Student: Which surface of the bacterial Immunity protein 32 does this antibody Fv cover?

The target sequence is: MILTVELEKAEHPGVALCFDREGLDLLIAKLETLRNRPDHMHLMTPSWAGDALNEEKEGGERYEIVKSLRLVRVP

The starting Fv is: VH: QVQLVQSGAEVKKPGASVKVSCKGSGYTFTRFEIHWVRQAPGQRLEWIGEILPIDADTKYNQKFKGRVTLTVDISASTAYMELSSLRSEDTAVYYCARDTPGIPADIWGQGTLVTVSS VL: DVVMTQSPLSLPVTPGEPASISCRSSQSLQFSEDENFLNWYLQKPGQSPQLLIYGASNRASGVPDRFSGSGSGTDFTLKISRVEAEDVGVYYCMQGLKIPFTFGQGTKVEIK

The predicted pose of the binder on its target:
Amino acid sequence: MILTVELEKAEHPGVALCFDREGLDLLIAKLETLRNRPDHMHLMTPSWAGDALNEEKEGGERYEIVKSLRLVRVP
Amino acid sequence: QVQLVQSGAEVKKPGASVKVSCKGSGYTFTRFEIHWVRQAPGQRLEWIGEILPIDADTKYNQKFKGRVTLTVDISASTAYMELSSLRSEDTAVYYCARDTPGIPADIWGQGTLVTVSS
Amino acid sequence: DVVMTQSPLSLPVTPGEPASISCRSSQSLQFSEDENFLNWYLQKPGQSPQLLIYGASNRASGVPDRFSGSGSGTDFTLKISRVEAEDVGVYYCMQGLKIPFTFGQGTKVEIK
């Protein structure tokens, strides 16, 4: 399973959300939960005691791993 | 059609454990949360916890934390609730229920009677 | 925990007459201007609960028009415009905003 959050090293940095089919299914399931009720979800790499995000980046040298993603449904 | 079919009634002694199964069919089992709810005789419904099958992420009612374990077997499209250190007050009908998109706890299993008696 | 309080707890009705059930929560269930996390379930004799109303006012699929929900914040109402014999059972409100999710005591509706 591949699911990463990666920050582009640029003057105006972008964020890449990279996933294979299994990683995509995980993200959709998390978002379905948030459709049904408000919550704060933390997806983290193993170095941040999580298991939802990978530590190894999919992007090249211009990208770096982000170790935590917070999904928040606001009013 | 979407269905949740639960395992049969159980009779247990105090101090034992029980494991109730909930088999889902007619939908993508991994995508939607499964809730567990119980109803003791003459009492209100009581939420036990929830599990998201795709990664087994769980949340528990703190009243049951330490005695209840929620698990899934994705290959069998089946969720499980195990309750340990049973007491007579755990005698209840145990239900599983599934969310649908935008509609919480919409589809319910038929219930499983667990009787705890000496 | 959010405490859910229903009234009345027993509601004898005559078929064809309206019925009304009140539910109060100890905390606001309003998440946004038009979103309240309050559901109504009917448990008919010998059956599992079935969802009637979600989000305070939305009828679940297949639920007849005679059922309607209203309210916001901490005060909610379920109305049955004309009670039918098949409507007997115990009605529960449930809050779905804060874990642990909690139910009201139930309102037993029966034909008198």

Tutor: It covers a helix from Asp25 to Asn36, the following loop from Arg37 to Asp39, and the tail from Arg73 to Pro75. None of these binders has been made or assayed, so structures and outcomes alike are predictions. H: and L: mark heavy- and light-chain residues, numbered sequentially along each chain, while target residues have no prefix.

Student: In the first round, H:Pro101 only grazes Glu32, Arg35 and Asn36. Should H:Pro101 to Lys be considered a gain-of-binding mutation?

Tutor: No, predicted binding is about the same, so the start remains the running best. Lysine packs against Arg35, but repulsion between their positive charges may cancel the benefit.

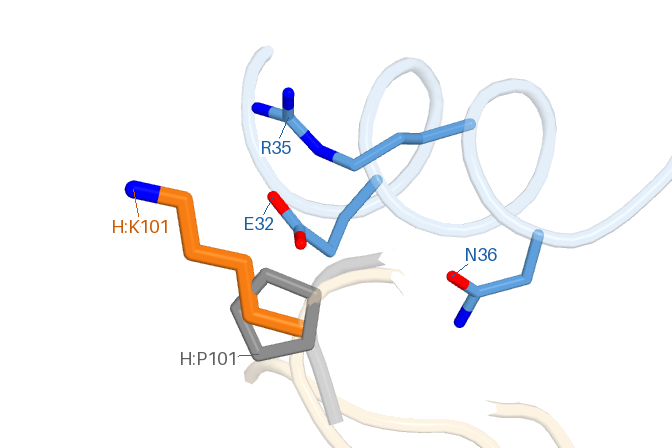
H:Pro101 to Lys near Glu32, Arg35 and Asn36, with the old side chain gray, the new one orange and target residues blue. Throughout, dashed lines are the polar contacts of just the one model drawn; some don't hold up in repeat predictions, and the text doesn't count them.

Student: H:Thr100 hydrogen-bonds to Asn36 through its backbone. Would the Fv bind better or worse after H:Thr100 to Gly?

Tutor: Far better, by prediction, and this becomes the running best. The backbone bond stays and H:Asp99 now packs against Asn36, although salt bridges from H:Glu33 to Arg37 and H:Lys59 to Asp39 disappear. Glycine's flexibility may let the loop settle around Asn36.

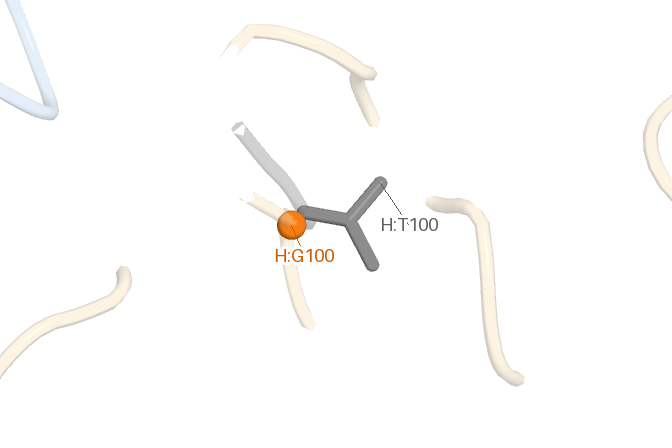
H:Thr100 to Gly, with no target residue near enough to draw.

Student: L:Glu35 forms a salt bridge with Arg73. What is the expected outcome of L:Glu35 to Met?

Tutor: Probably greatly diminished binding, with no reliable pose. Neutral methionine cannot pair with arginine, which suggests that this charge matters.

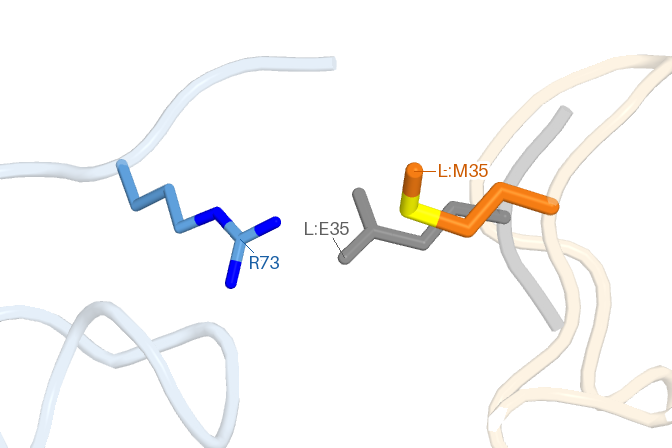
L:Glu35 to Met beside Arg73, overlaid on the earlier pose.

Student: H:Asp55 rests against Leu26 and pairs with Lys30. How would you characterise H:Asp55 to Met?

Tutor: Predicted binding is severely impaired, and the Fv's placement becomes uncertain. Methionine might suit Leu26, but apparently cannot make up for the salt bridge.

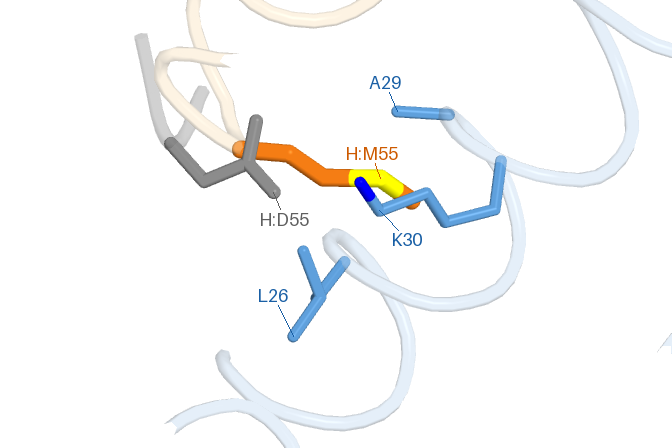
H:Asp55 to Met near Leu26, Ala29 and Lys30, overlaid on the earlier pose.

Student: In CDR-H3, the backbone of H:Gly102 bonds to Asn36. Is H:Gly102 to Pro likely to strengthen binding?

Tutor: No, it probably weakens it greatly, and no dependable complex emerges. Proline restricts the backbone and lacks an amide hydrogen, either of which could disturb this loop.

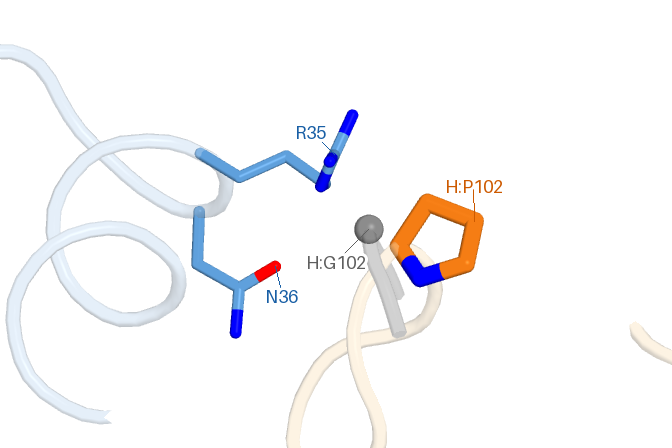
H:Gly102 to Pro beside Arg35 and Asn36.

Student: H:Ile103 also makes a backbone bond to Asn36, while L:Ser32 touches Pro75. Could H:Ile103 to Val together with L:Ser32 to His cost the Fv some grip?

Tutor: Yes, the modelled grip loosens. Both contacts persist and H:Lys59 regains Asp39, but H:Asp99 stops packing against Asn36. Neither mutation can be blamed alone.

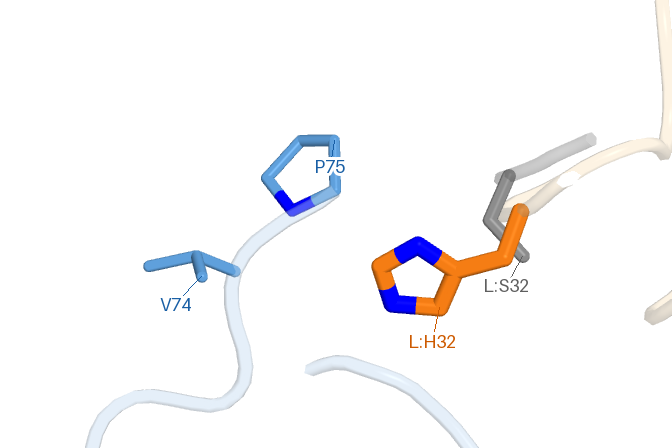
L:Ser32 to His beside Val74 and Pro75.

Student: H:Gly100 bonds to Asn36, and H:Pro101 skims the helix. Should H:Gly100 to Tyr with H:Pro101 to Tyr count as a gain of binding?

Tutor: No, the pair is predicted to lose binding. H:Tyr101 meets Glu32, but H:Tyr100 finds no stable contact and, among other shifts, H:Ile103 loses its bond to Asn36. Two large rings may distort the loop.

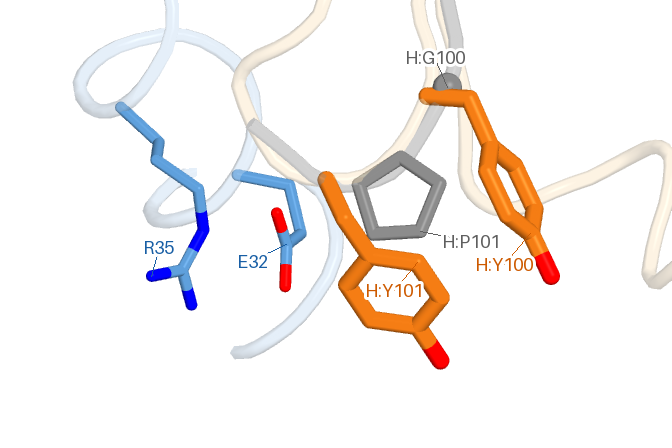
H:Gly100 to Tyr and H:Pro101 to Tyr near Glu32 and Arg35.

Student: L:Phe37 lies against Arg37 and Pro38 of the target. Would binding be better or worse after L:Phe37 to Pro?

Tutor: Worse, according to the prediction. Proline keeps only the Pro38 contact, presumably because it lacks the aromatic ring's reach.

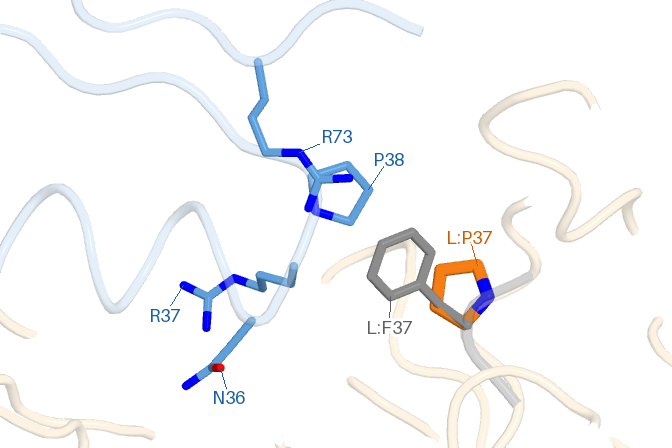
L:Phe37 to Pro with Asn36, Arg37, Pro38 and Arg73.

Student: H:Arg31 packs against Ile28 and Glu32. What should we expect from H:Arg31 to Lys?

Tutor: Probably diminished binding. Lysine keeps Glu32 but loses Ile28, though H:Lys59 recovers its bridge to Asp39. Since the charge is conserved, arginine's length and shape seem to matter.

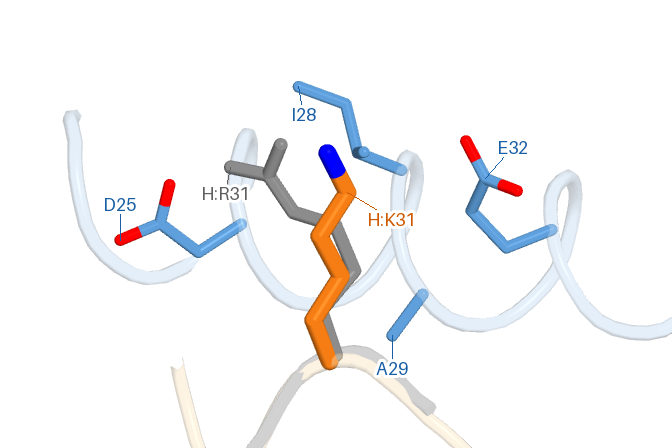
H:Arg31 to Lys with Asp25, Ile28, Ala29 and Glu32.

Student: This round returns to H:Gly102 and its backbone bond to Asn36. Characterise the outcome of H:Gly102 to Tyr.

Tutor: Computed binding is badly impaired, without a trustworthy pose. Taken with proline, this suggests that the position needs glycine's small size or backbone freedom.

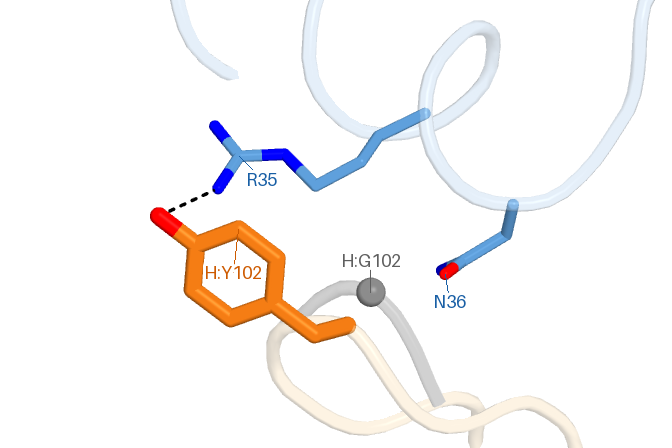
H:Gly102 to Tyr beside Arg35 and Asn36.

Student: H:Pro104 just brushes Asn36. Is H:Pro104 to Tyr likely to strengthen binding?

Tutor: No, it is expected to weaken it sharply, and the binding geometry is unresolved. Proline may shape the loop despite its slight contact, or tyrosine may simply not fit.

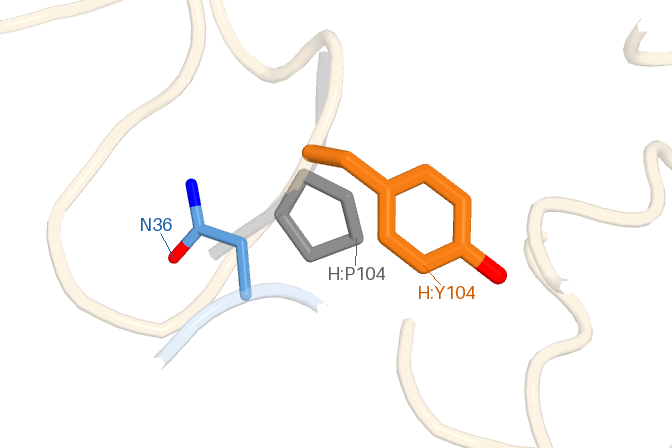
H:Pro104 to Tyr next to Asn36.

Student: L:Ser32 sits against Pro75. Could L:Ser32 to Met cost some grip?

Tutor: Yes, the predicted grip loosens greatly. Methionine still touches Pro75, but neighbouring L:Phe31 loses Arg73. Extra bulk may be unwelcome here, which would also fit the round containing histidine.

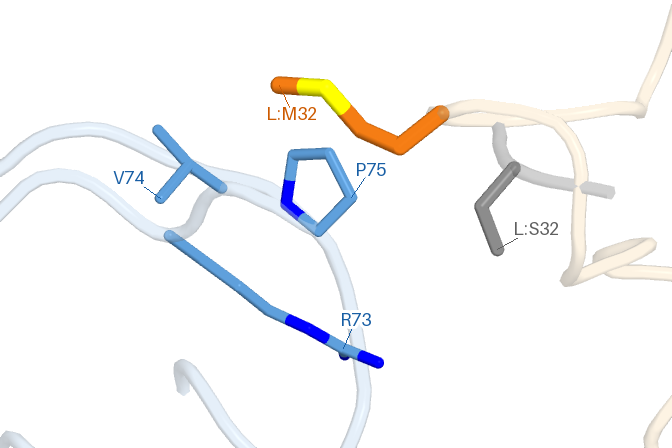
L:Ser32 to Met with Arg73, Val74 and Pro75.

Student: H:Asp99 both hydrogen-bonds to Asn36 and packs against it. Is H:Asp99 to Leu a gain-of-binding mutation?

Tutor: No, it loses predicted binding. Leucine keeps the packing without the hydrogen bond. H:Glu33 trades its Thr33 bond for a bridge to Arg37, and the H:Gly102 backbone bonds to Glu32, but these apparently cannot replace a polar partner for Asn36.

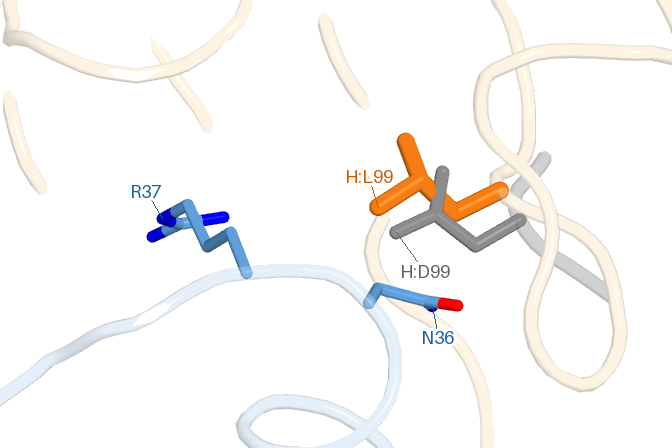
H:Asp99 to Leu beside Asn36 and Arg37.

Student: L:Ile99 hardly reaches Arg37, while L:Phe101 packs against it. Would binding be better or worse after L:Ile99 to Leu plus L:Phe101 to Asp?

Tutor: Better, in the model, and both join H:Gly100 in the running best. L:Leu99 packs against Arg37, L:Asp101 forms a salt bridge with it, and the positive H:Lys59 is no longer close to it. H:Leu52 gains packing with Thr33 and H:Pro104 with Asn36, while L:Phe37 loses Arg37 and H:Glu33 its Thr33 bond. Arg37 may be better accommodated, but neither mutation earns separate credit.

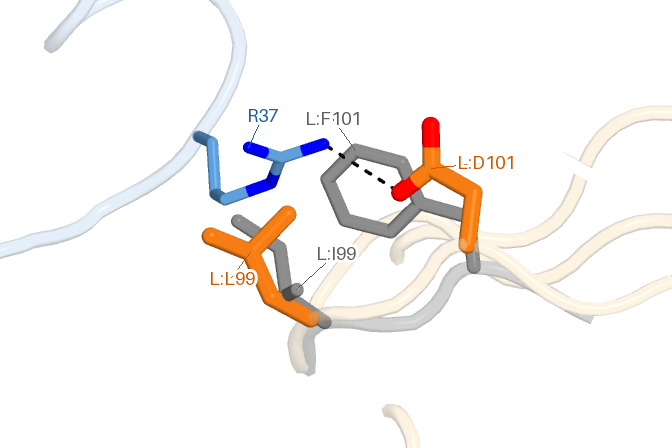
L:Ile99 to Leu and L:Phe101 to Asp around Arg37.

Student: H:Asp57 makes a salt bridge with Lys30. What is the expected outcome of H:Asp57 to Arg?

Tutor: Probably much diminished binding. A positive charge now faces Lys30, H:Leu52 loses its contact with that lysine, and H:Pro104 loses Asn36. Repulsion plausibly outweighs the bridges gained to Glu32 and Asp39.

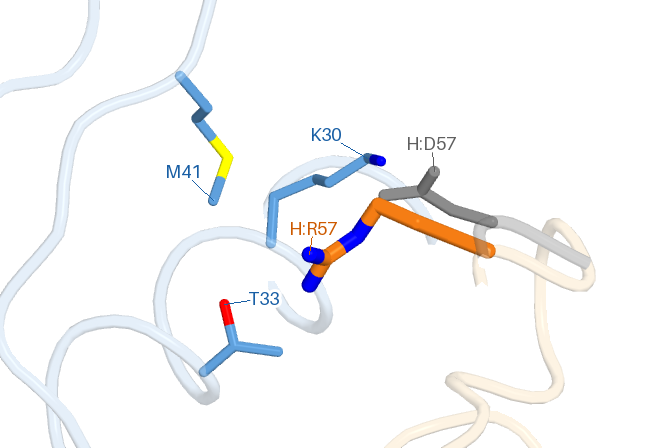
H:Asp57 to Arg with Lys30, Thr33 and Met41.

Student: In the running best, H:Glu33 only packs against Thr33. How would you characterise H:Glu33 to Leu?

Tutor: Predicted binding improves, making this the running best. Leucine keeps that packing, perhaps without the cost of burying an unpaired charge. H:Lys59 regains Asp39 but again approaches Arg37, and L:Asp101 loses its salt bridge, so contacts alone do not explain the gain.

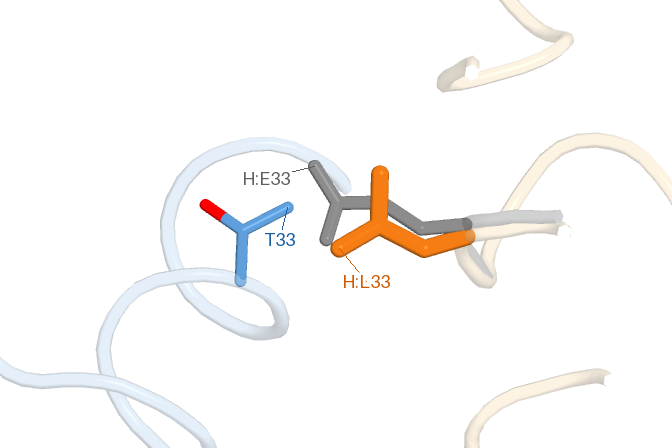
H:Glu33 to Leu next to Thr33.

Student: H:Arg31 still lies along Ile28 and Glu32. Is H:Arg31 to Val likely to strengthen binding?

Tutor: No, it probably weakens it greatly. Valine touches Ala29 instead, and H:Ile54 loses its own contact there. As with lysine, arginine's reach seems to be missed.

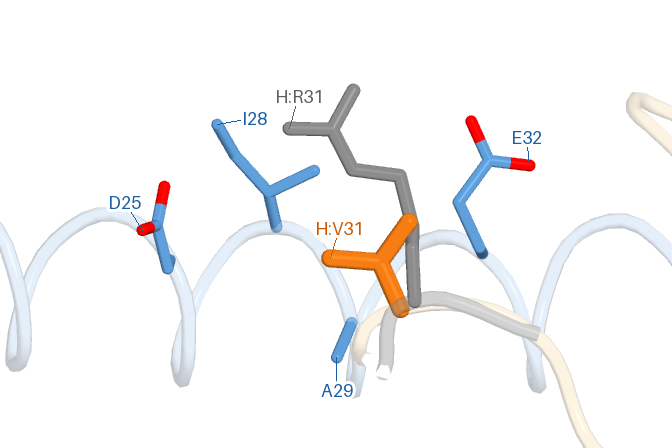
H:Arg31 to Val with Asp25, Ile28, Ala29 and Glu32.

Student: L:Phe31 spans Pro38, Arg73, Val74 and Pro75. Could L:Phe31 to Leu cost some grip?

Tutor: Yes, the computed grip loosens. Leucine retains only Pro38 and Pro75, while L:Ser32 loses Pro75 and L:Phe37 loses Asn36. The broad ring probably bridges loop and tail better.

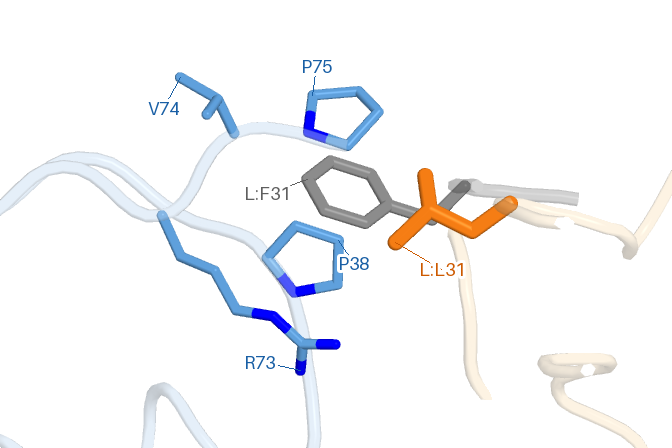
L:Phe31 to Leu with Pro38, Arg73, Val74 and Pro75.

Student: Which design ranks highest overall?

Tutor: The one carrying H:Thr100 to Gly, L:Ile99 to Leu, L:Phe101 to Asp and H:Glu33 to Leu. It is predicted to bind far better than the start, with a confidently modelled interface.

Its sequence is: VH: QVQLVQSGAEVKKPGASVKVSCKGSGYTFTRFLIHWVRQAPGQRLEWIGEILPIDADTKYNQKFKGRVTLTVDISASTAYMELSSLRSEDTAVYYCARDGPGIPADIWGQGTLVTVSS VL: DVVMTQSPLSLPVTPGEPASISCRSSQSLQFSEDENFLNWYLQKPGQSPQLLIYGASNRASGVPDRFSGSGSGTDFTLKISRVEAEDVGVYYCMQGLKLPDTFGQGTKVEIK

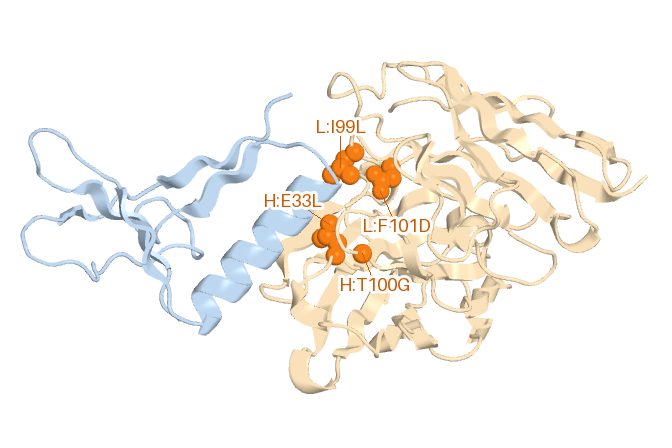
The whole complex, with the target pale blue, the binder pale orange and side chains that differ from the start as orange spheres.

Student: So what does this target want from a binder?

Tutor: The predictions favor a CDR-H3 that surrounds Asn36, with a hydrogen bond from H:Asp99, backbone bonds from H:Gly100, H:Gly102 and H:Ile103, and packing from H:Pro104. They also favor acids opposite basic residues: H:Asp55 and H:Asp57 at Lys30, and L:Glu35 at Arg73. Near Arg37, which H:Glu50 bridges, L:Leu99 and L:Asp101 are supported only as a pair.

For packing, they favor a long arginine at H:31, a nonpolar leucine at H:33, aromatic rings at L:31 and L:37, and a small serine at L:32. They argue against replacing the CDR-H3 glycines with bulky or rigid residues, shrinking the side chains that span several target residues, and neutralising or reversing the charges facing Lys30 and Arg73.